# Design review: a nanobody against a FeoA-like protein

The target was the ferrous iron transporter FeoA-like domain-containing protein from a Thermoprotei archaeon.

Target sequence: MPSLSVNNKVFRITEVRGGLSLLQKLIPFGIYPGAKIKVLSIGRKGVLIEVNNSIVFLDNKIFSKIYYRG

Starting nanobody, numbered sequentially along the chain: QVQLVESGGGLVQAGGSLRLSCAASGYSISSLNMGWFRQAPGKEREGVAAMISATGLTLYADSVKGRFTISRDKGKNTVYLQMDSLKPEDTATYYCAAQHPGRYSPGWTQWGQGTQVTVSS

The two are predicted to dock like this:
Amino acid sequence: MPSLSVNNKVFRITEVRGGLSLLQKLIPFGIYPGAKIKVLSIGRKGVLIEVNNSIVFLDNKIFSKIYYRG
Amino acid sequence: QVQLVESGGGLVQAGGSLRLSCAASGYSISSLNMGWFRQAPGKEREGVAAMISATGLTLYADSVKGRFTISRDKGKNTVYLQMDSLKPEDTATYYCAAQHPGRYSPGWTQWGQGTQVTVSS
Repeated sequence: MPSLSVNNKVFRITEVRGGLSLLQKLIPFGIYPGAKIKVLSIGRKGVLIEVNNSIVFLDNKIFSKIYYRG
Repeated sequence: QVQLVESGGGLVQAGGSLRLSCAASGYSISSLNMGWFRQAPGKEREGVAAMISATGLTLYADSVKGRFTISRDKGKNTVYLQMDSLKPEDTATYYCAAQHPGRYSPGWTQWGQGTQVTVSS
């Protein structure tokens, strides 16, 4: 049978590096300090997250600037 | 659809202060992420300050941190930008913008027409 990895862990964003120049672009997706996220999938080109009841793909450059904890 | 009207711009000497207002109608600002942006001639528009509706978090560009303060008056449905210790580099057209949280949106979708701030040396 296929191996299925289920991640229901909710993390909170603690910091987004890159200042408001990046944050102004991320705020419309619900991404900012204090927001809750789930990491759904990690691939070679980026990360699929659930935030604000939406699914957002973030490339590796952007995701590397997002800090979070459980 | 929210309508946004900025006011309070003008000419001021370096070191001076101005307070910008952004009167909103059509939606409560308590339900919106609000932002102040500016654009100088020949430059890209840049975010100056933002307020996150869900948390009340305020965010600032590094160039204005400690000098500018975003605030709101829910009763007047108005967002403010208090600008202190103004520098000639702050000269720009200032725009109020809104983003509806909880809906898919590719960006800040509602904009005022802008108010000019000119800081003389």

All structures and outcomes were computed, and none was measured experimentally.

## 1. Position 35

Serine in place of Gly35, in the binder's CDR1, left the ranking about level with the starting design. Glycine had no steady target contact, whereas serine's hydroxyl allowed a hydrogen bond to target Gln24. The bond brought no clear benefit, and the starting design remained the current lead.

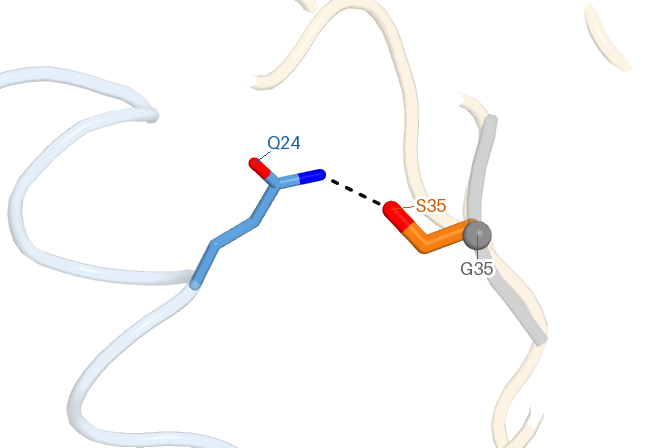
Serine in place of Gly35 near target Gln24, with the old residue gray, the new one orange and the target blue. Here and below, any dashes link polar atoms that lie close in one sampled model; some don't hold up in repeat predictions, and the text doesn't count them.

## 2. Positions 57 and 105

With valine in place of Leu57 and lysine in place of Ser105, the binder ranked worse. Leu57 in CDR2 had rested against target Pro33, while Ser105 in CDR3 had only grazed target Pro28. The variant could not be placed reliably, so its contacts offered no explanation.

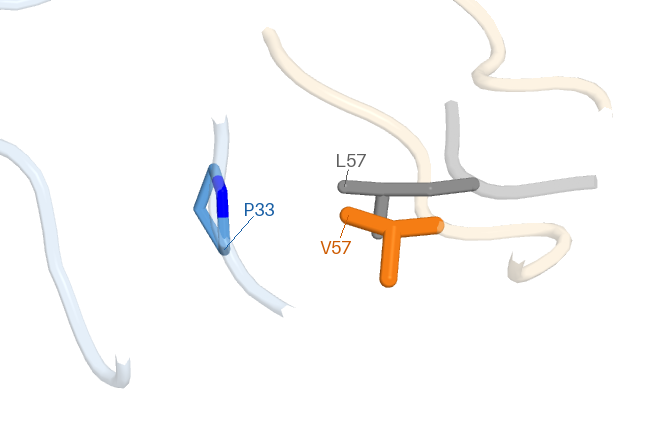
Valine in place of Leu57, beside target Pro33.

## 3. Positions 52, 57 and 103

Methionine in place of Ile52, isoleucine in place of Leu57 and serine in place of Arg103 made predicted binding far weaker. In the current lead, Ile52 lay against target Ile27 and Tyr32, Leu57 met target Pro33, and Arg103 brushed target Pro28. Reshaping two CDR2 contacts may have spoiled the fit, but no dependable pose was available to show it.

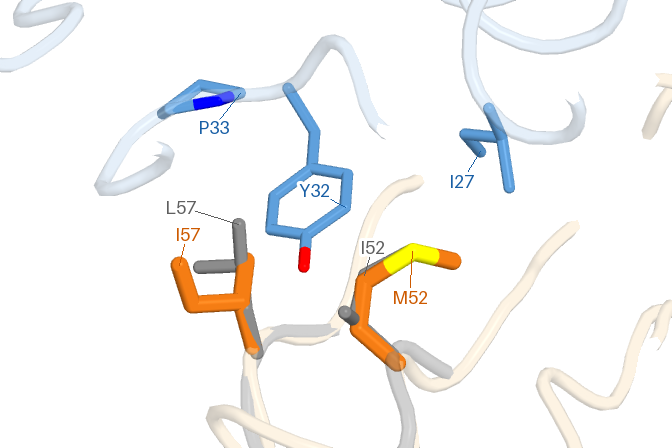
Methionine in place of Ile52 and isoleucine in place of Leu57, laid onto the earlier pose near target Ile27, Tyr32 and Pro33.

## 4. Positions 57, 102 and 103

A binder with proline in place of Leu57, serine in place of Gly102 and lysine in place of Arg103 was far inferior by the score. Gly102 and Arg103 had hardly reached target Asn52 and Pro28, respectively, and the new binding mode was uncertain. Proline restricts the backbone and might have distorted CDR2, though its effect was not isolated.

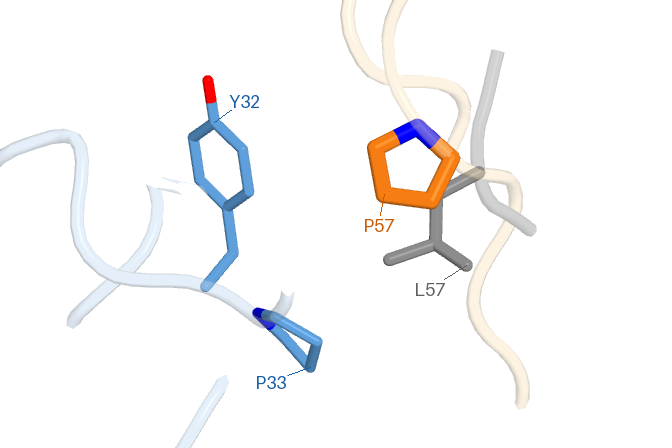
Proline in place of Leu57, with target Tyr32 and Pro33.

## 5. Position 57

Phenylalanine in place of the binder's Leu57 ranked far worse. As with every substitution at this position, the complex could not be modelled with confidence, and here one change sufficed. This suggested that leucine's particular shape, next to target Pro33, mattered more than hydrophobicity alone.

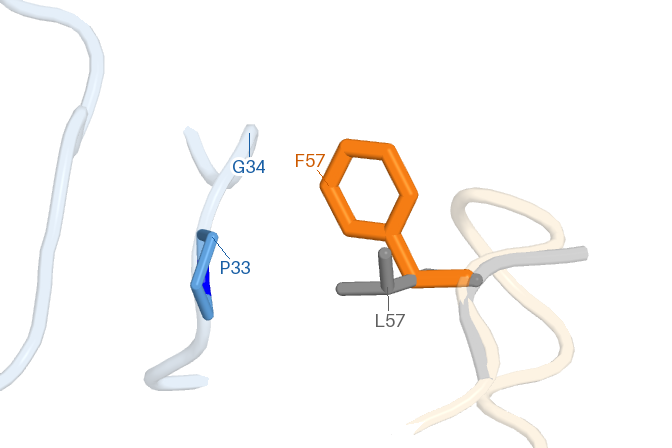
Phenylalanine in place of Leu57, laid onto the earlier pose near target Pro33 and Gly34.

## 6. Positions 33 and 59

Predicted binding was stronger with histidine in place of Asn33 and phenylalanine in place of Leu59, and both substitutions entered the current lead. Histidine kept the contact with target Ile27 and added target Tyr32. Phenylalanine kept target Leu23 and reached target Pro33, which the binder's Leu57 no longer packed against. Binder Ser105 also gained a backbone-to-backbone hydrogen bond with target Pro28. The two rings probably covered this largely nonpolar surface more fully, but neither was tested alone.

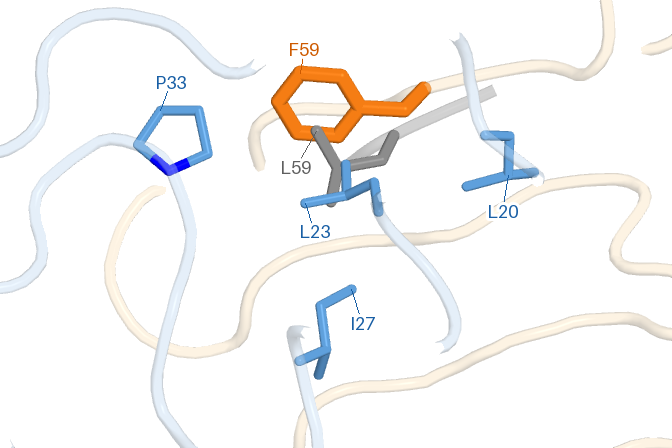
Phenylalanine in place of Leu59, among target Leu20, Leu23, Ile27 and Pro33.

## 7. Positions 29 and 99

Valine in place of both Ile29 and Gln99 gave a binder that ranked better and became the current lead. Position 29 had no steady target contact before or after. Val99 packed against target Pro28 as glutamine had, and a nonpolar side chain plausibly suited that ring better, although the two effects were not separated. Binder Ser105 traded its hydrogen bond with Pro28 for packing, and binder Tyr104 lost contact with target Ser54.

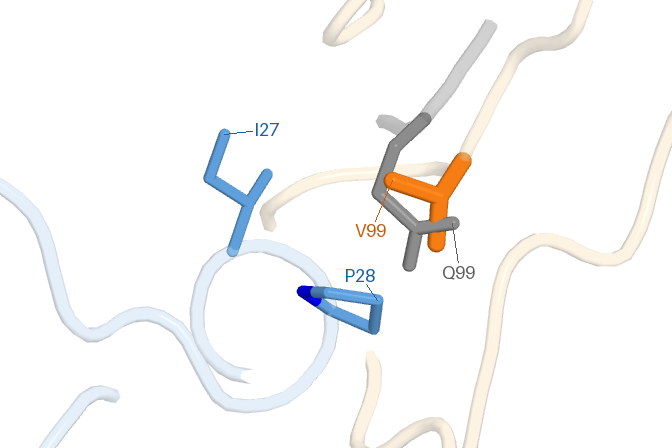
Valine in place of Gln99, by target Ile27 and Pro28.

## 8. Positions 59, 104 and 108

This round put glycine in place of Phe59, tryptophan in place of Tyr104 and tyrosine in place of Trp108, and the result was expected to be a weaker binder. Glycine gave up target Leu23 and Pro33 and only skimmed Leu20. Tyr108 lay against target Gln24 and Pro28, but lacked tryptophan's hydrogen bond to the Gln24 backbone and its contact with target Ile27. These losses seemed to outweigh gains elsewhere, including Trp104 reaching target Ser54 as well as Phe29.

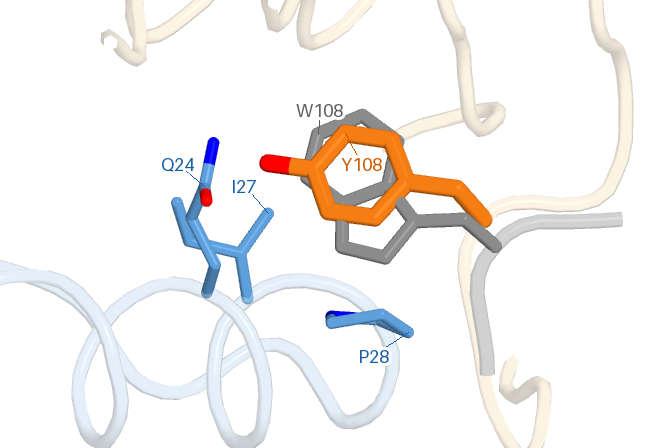
Tyrosine in place of Trp108, with target Gln24, Ile27 and Pro28.

## 9. Positions 104 and 107

Phenylalanine in place of Tyr104 and proline in place of Gly107 made the binder inferior by the score. Phe104 retained target Phe29 and added target Asn52 and Ser54, while position 107 stayed at the fringe of target Pro28. Binder Ser105 stopped packing against Pro28. The contacts did not clearly explain the decline; proline may have constrained CDR3 unfavorably.

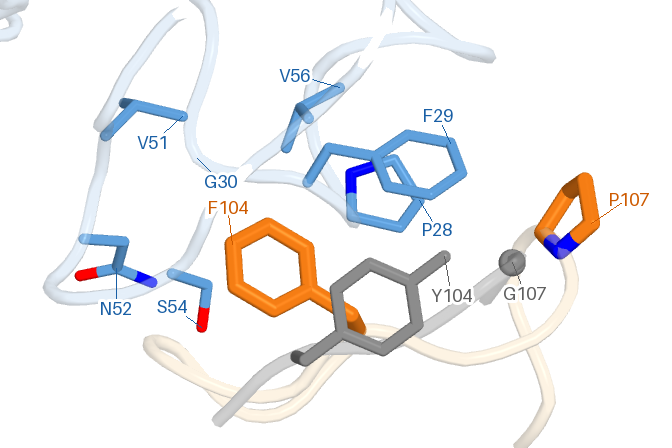
Phenylalanine in place of Tyr104 and proline in place of Gly107, near target Pro28, Phe29, Asn52 and Ser54.

## 10. Positions 52 and 105

The binder's ranking hardly moved with valine in place of Ile52 and glycine in place of Ser105, and neither was kept. The shorter valine held target Tyr32 but lost Ile27. Gly105 formed a backbone hydrogen bond with target Pro28 where serine had packed, and binder Tyr104 gained target Pro28, Gly30 and Asn52. Gains and losses may have cancelled.

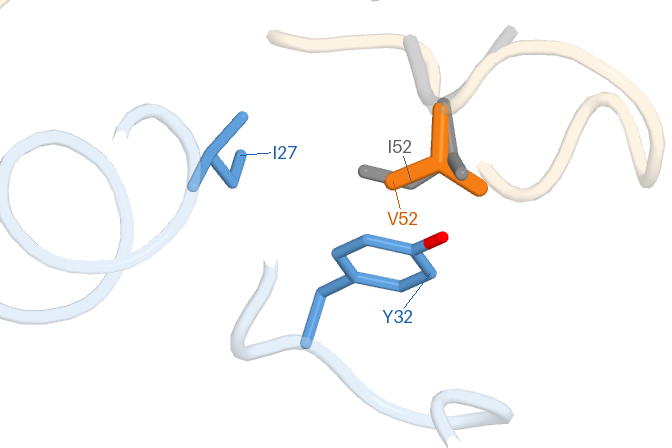
Valine in place of Ile52, beside target Ile27 and Tyr32.

## 11. Positions 103, 105 and 108

With methionine in place of Arg103, tryptophan in place of Ser105 and leucine in place of Trp108, predicted binding was far weaker. Neither Met103 nor Leu108 held a steady target contact, so the hydrogen bond to target Gln24 and the packing against Ile27 and Pro28 from position 108 disappeared. Trp105 left Pro28 and scarcely met target Ile55. As in round 8, losing Trp108 was a likely but unproven cause.

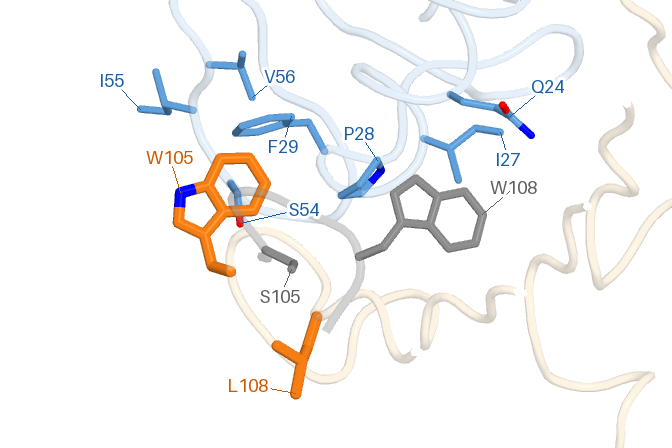
Tryptophan in place of Ser105 and leucine in place of Trp108, near target Gln24, Ile27, Pro28 and Ile55.

## 12. Position 35

Serine in place of Gly35, now tried on the current lead from round 7, ranked better and was carried forward. It again hydrogen-bonded to target Gln24 where glycine had no lasting contact. This time binder Trp108 also packed against Gln24, and the framework's backbone hydrogen bond to that residue moved from Gly47 to Ala49. The contrast with round 1 suggested that serine's value depended on the intervening substitutions.

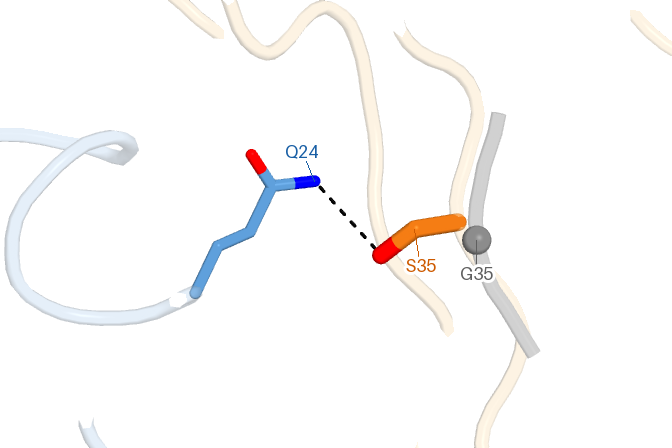
Serine in place of Gly35, next to target Gln24.

## 13. Position 106

Leucine in place of the binder's Pro106 left predicted binding essentially unchanged and was not adopted. Leucine packed against target Phe29, which proline had only grazed, but that extra nonpolar contact apparently added little.

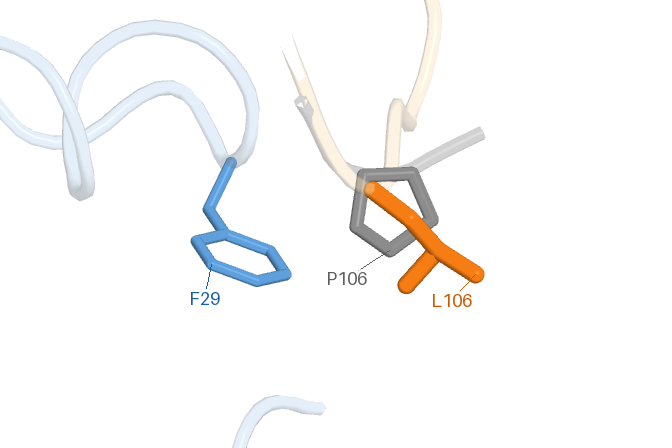
Leucine in place of Pro106, beside target Phe29.

## 14. Positions 52, 104 and 106

Leucine in place of Ile52, asparagine in place of Tyr104 and arginine in place of Pro106 were together superior by the score, giving a new current lead. Leu52 preserved the contacts with target Ile27 and Tyr32, and Arg106 lay against target Phe29 more fully than proline had.

By this stage Tyr104 had no steady target contact. Asn104 hydrogen-bonded to the backbones of target Phe29 and Val51 and to target Asn52, while packing against Phe29 and Asn52. A compact amide can both donate and accept hydrogen bonds, making this network a plausible source of the gain, though no variant isolated it.

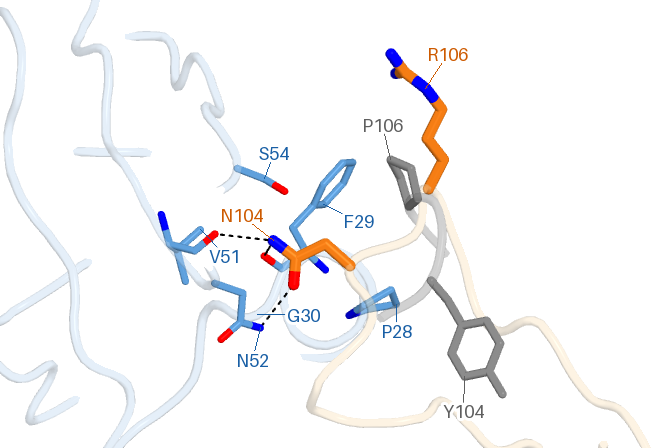
Asparagine in place of Tyr104 and arginine in place of Pro106 near target Phe29, Val51 and Asn52, with the old binder laid onto the new pose.

## 15. Positions 105 and 106

A binder carrying tyrosine in place of Ser105 and asparagine in place of Arg106 ranked about the same, so the current lead stood. Position 105 kept its backbone hydrogen bond with target Pro28, and position 106 still met target Phe29. Neither contact seemed to require one specific side chain.

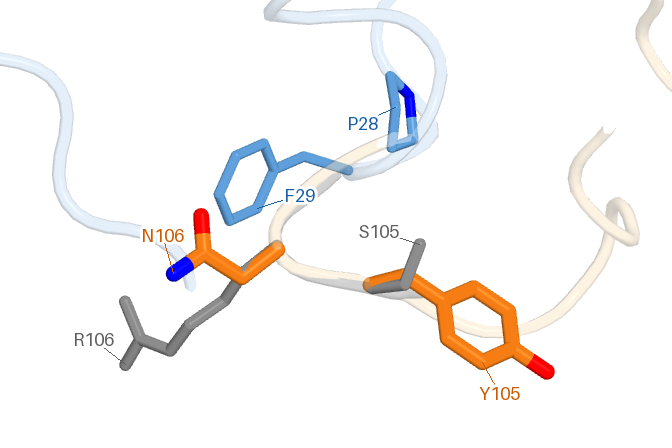
Tyrosine in place of Ser105 and asparagine in place of Arg106, with target Pro28 and Phe29.

## 16. Position 102

Leucine in place of the binder's Gly102 made no appreciable difference to the ranking and was dropped. Both residues only brushed target Asn52, so the added bulk apparently found nothing to grip.

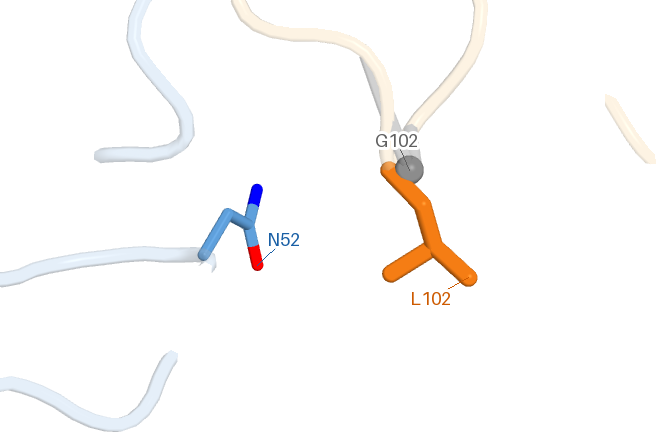
Leucine in place of Gly102, near target Asn52.

## The final design and what the predictions favored

The best design came from round 14 and ranked far better than the start. Its confidently modelled complex carried the new binder residues Val29, His33, Ser35, Leu52, Phe59, Val99, Asn104 and Arg106.

Final sequence: QVQLVESGGGLVQAGGSLRLSCAASGYSVSSLHMSWFRQAPGKEREGVAAMLSATGLTFYADSVKGRFTISRDKGKNTVYLQMDSLKPEDTATYYCAAVHPGRNSRGWTQWGQGTQVTVSS

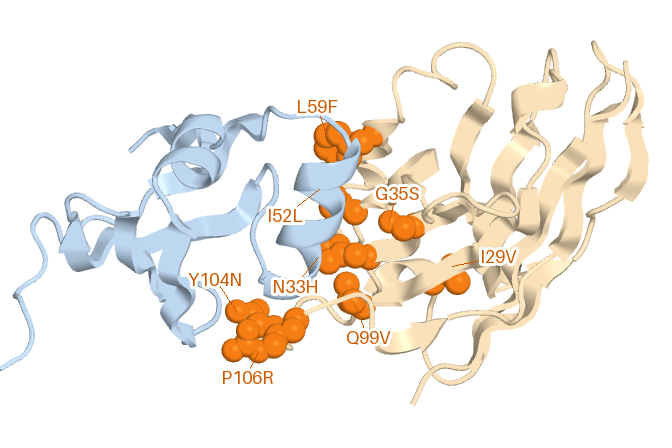
The final complex, with the target pale blue, the binder pale orange and the side chains that differ from the start as orange spheres.

The predictions favored rings and aliphatic side chains over the target's Leu23, Ile27, Pro28, Tyr32 and Pro33, supplied by the binder's His33, Leu52, Phe59, Val99 and Trp108. They also favored small polar partners at two sites. Binder Ser35 bonded to target Gln24, which was further held by binder Phe37, Trp108 and the Ala49 backbone. Binder Asn104 bridged target Phe29, Val51 and Asn52, with the binder's Pro101 backbone also bonding to Asn52.

Larger side chains at binder positions 102, 105 and 106 showed no clear benefit of their own. The predictions argued against replacing Leu57, although it was tested only before Phe59 took over its contact. Designs that removed Trp108, cut Phe59 back to glycine or put proline at 107 also ranked worse, though each carried other substitutions too.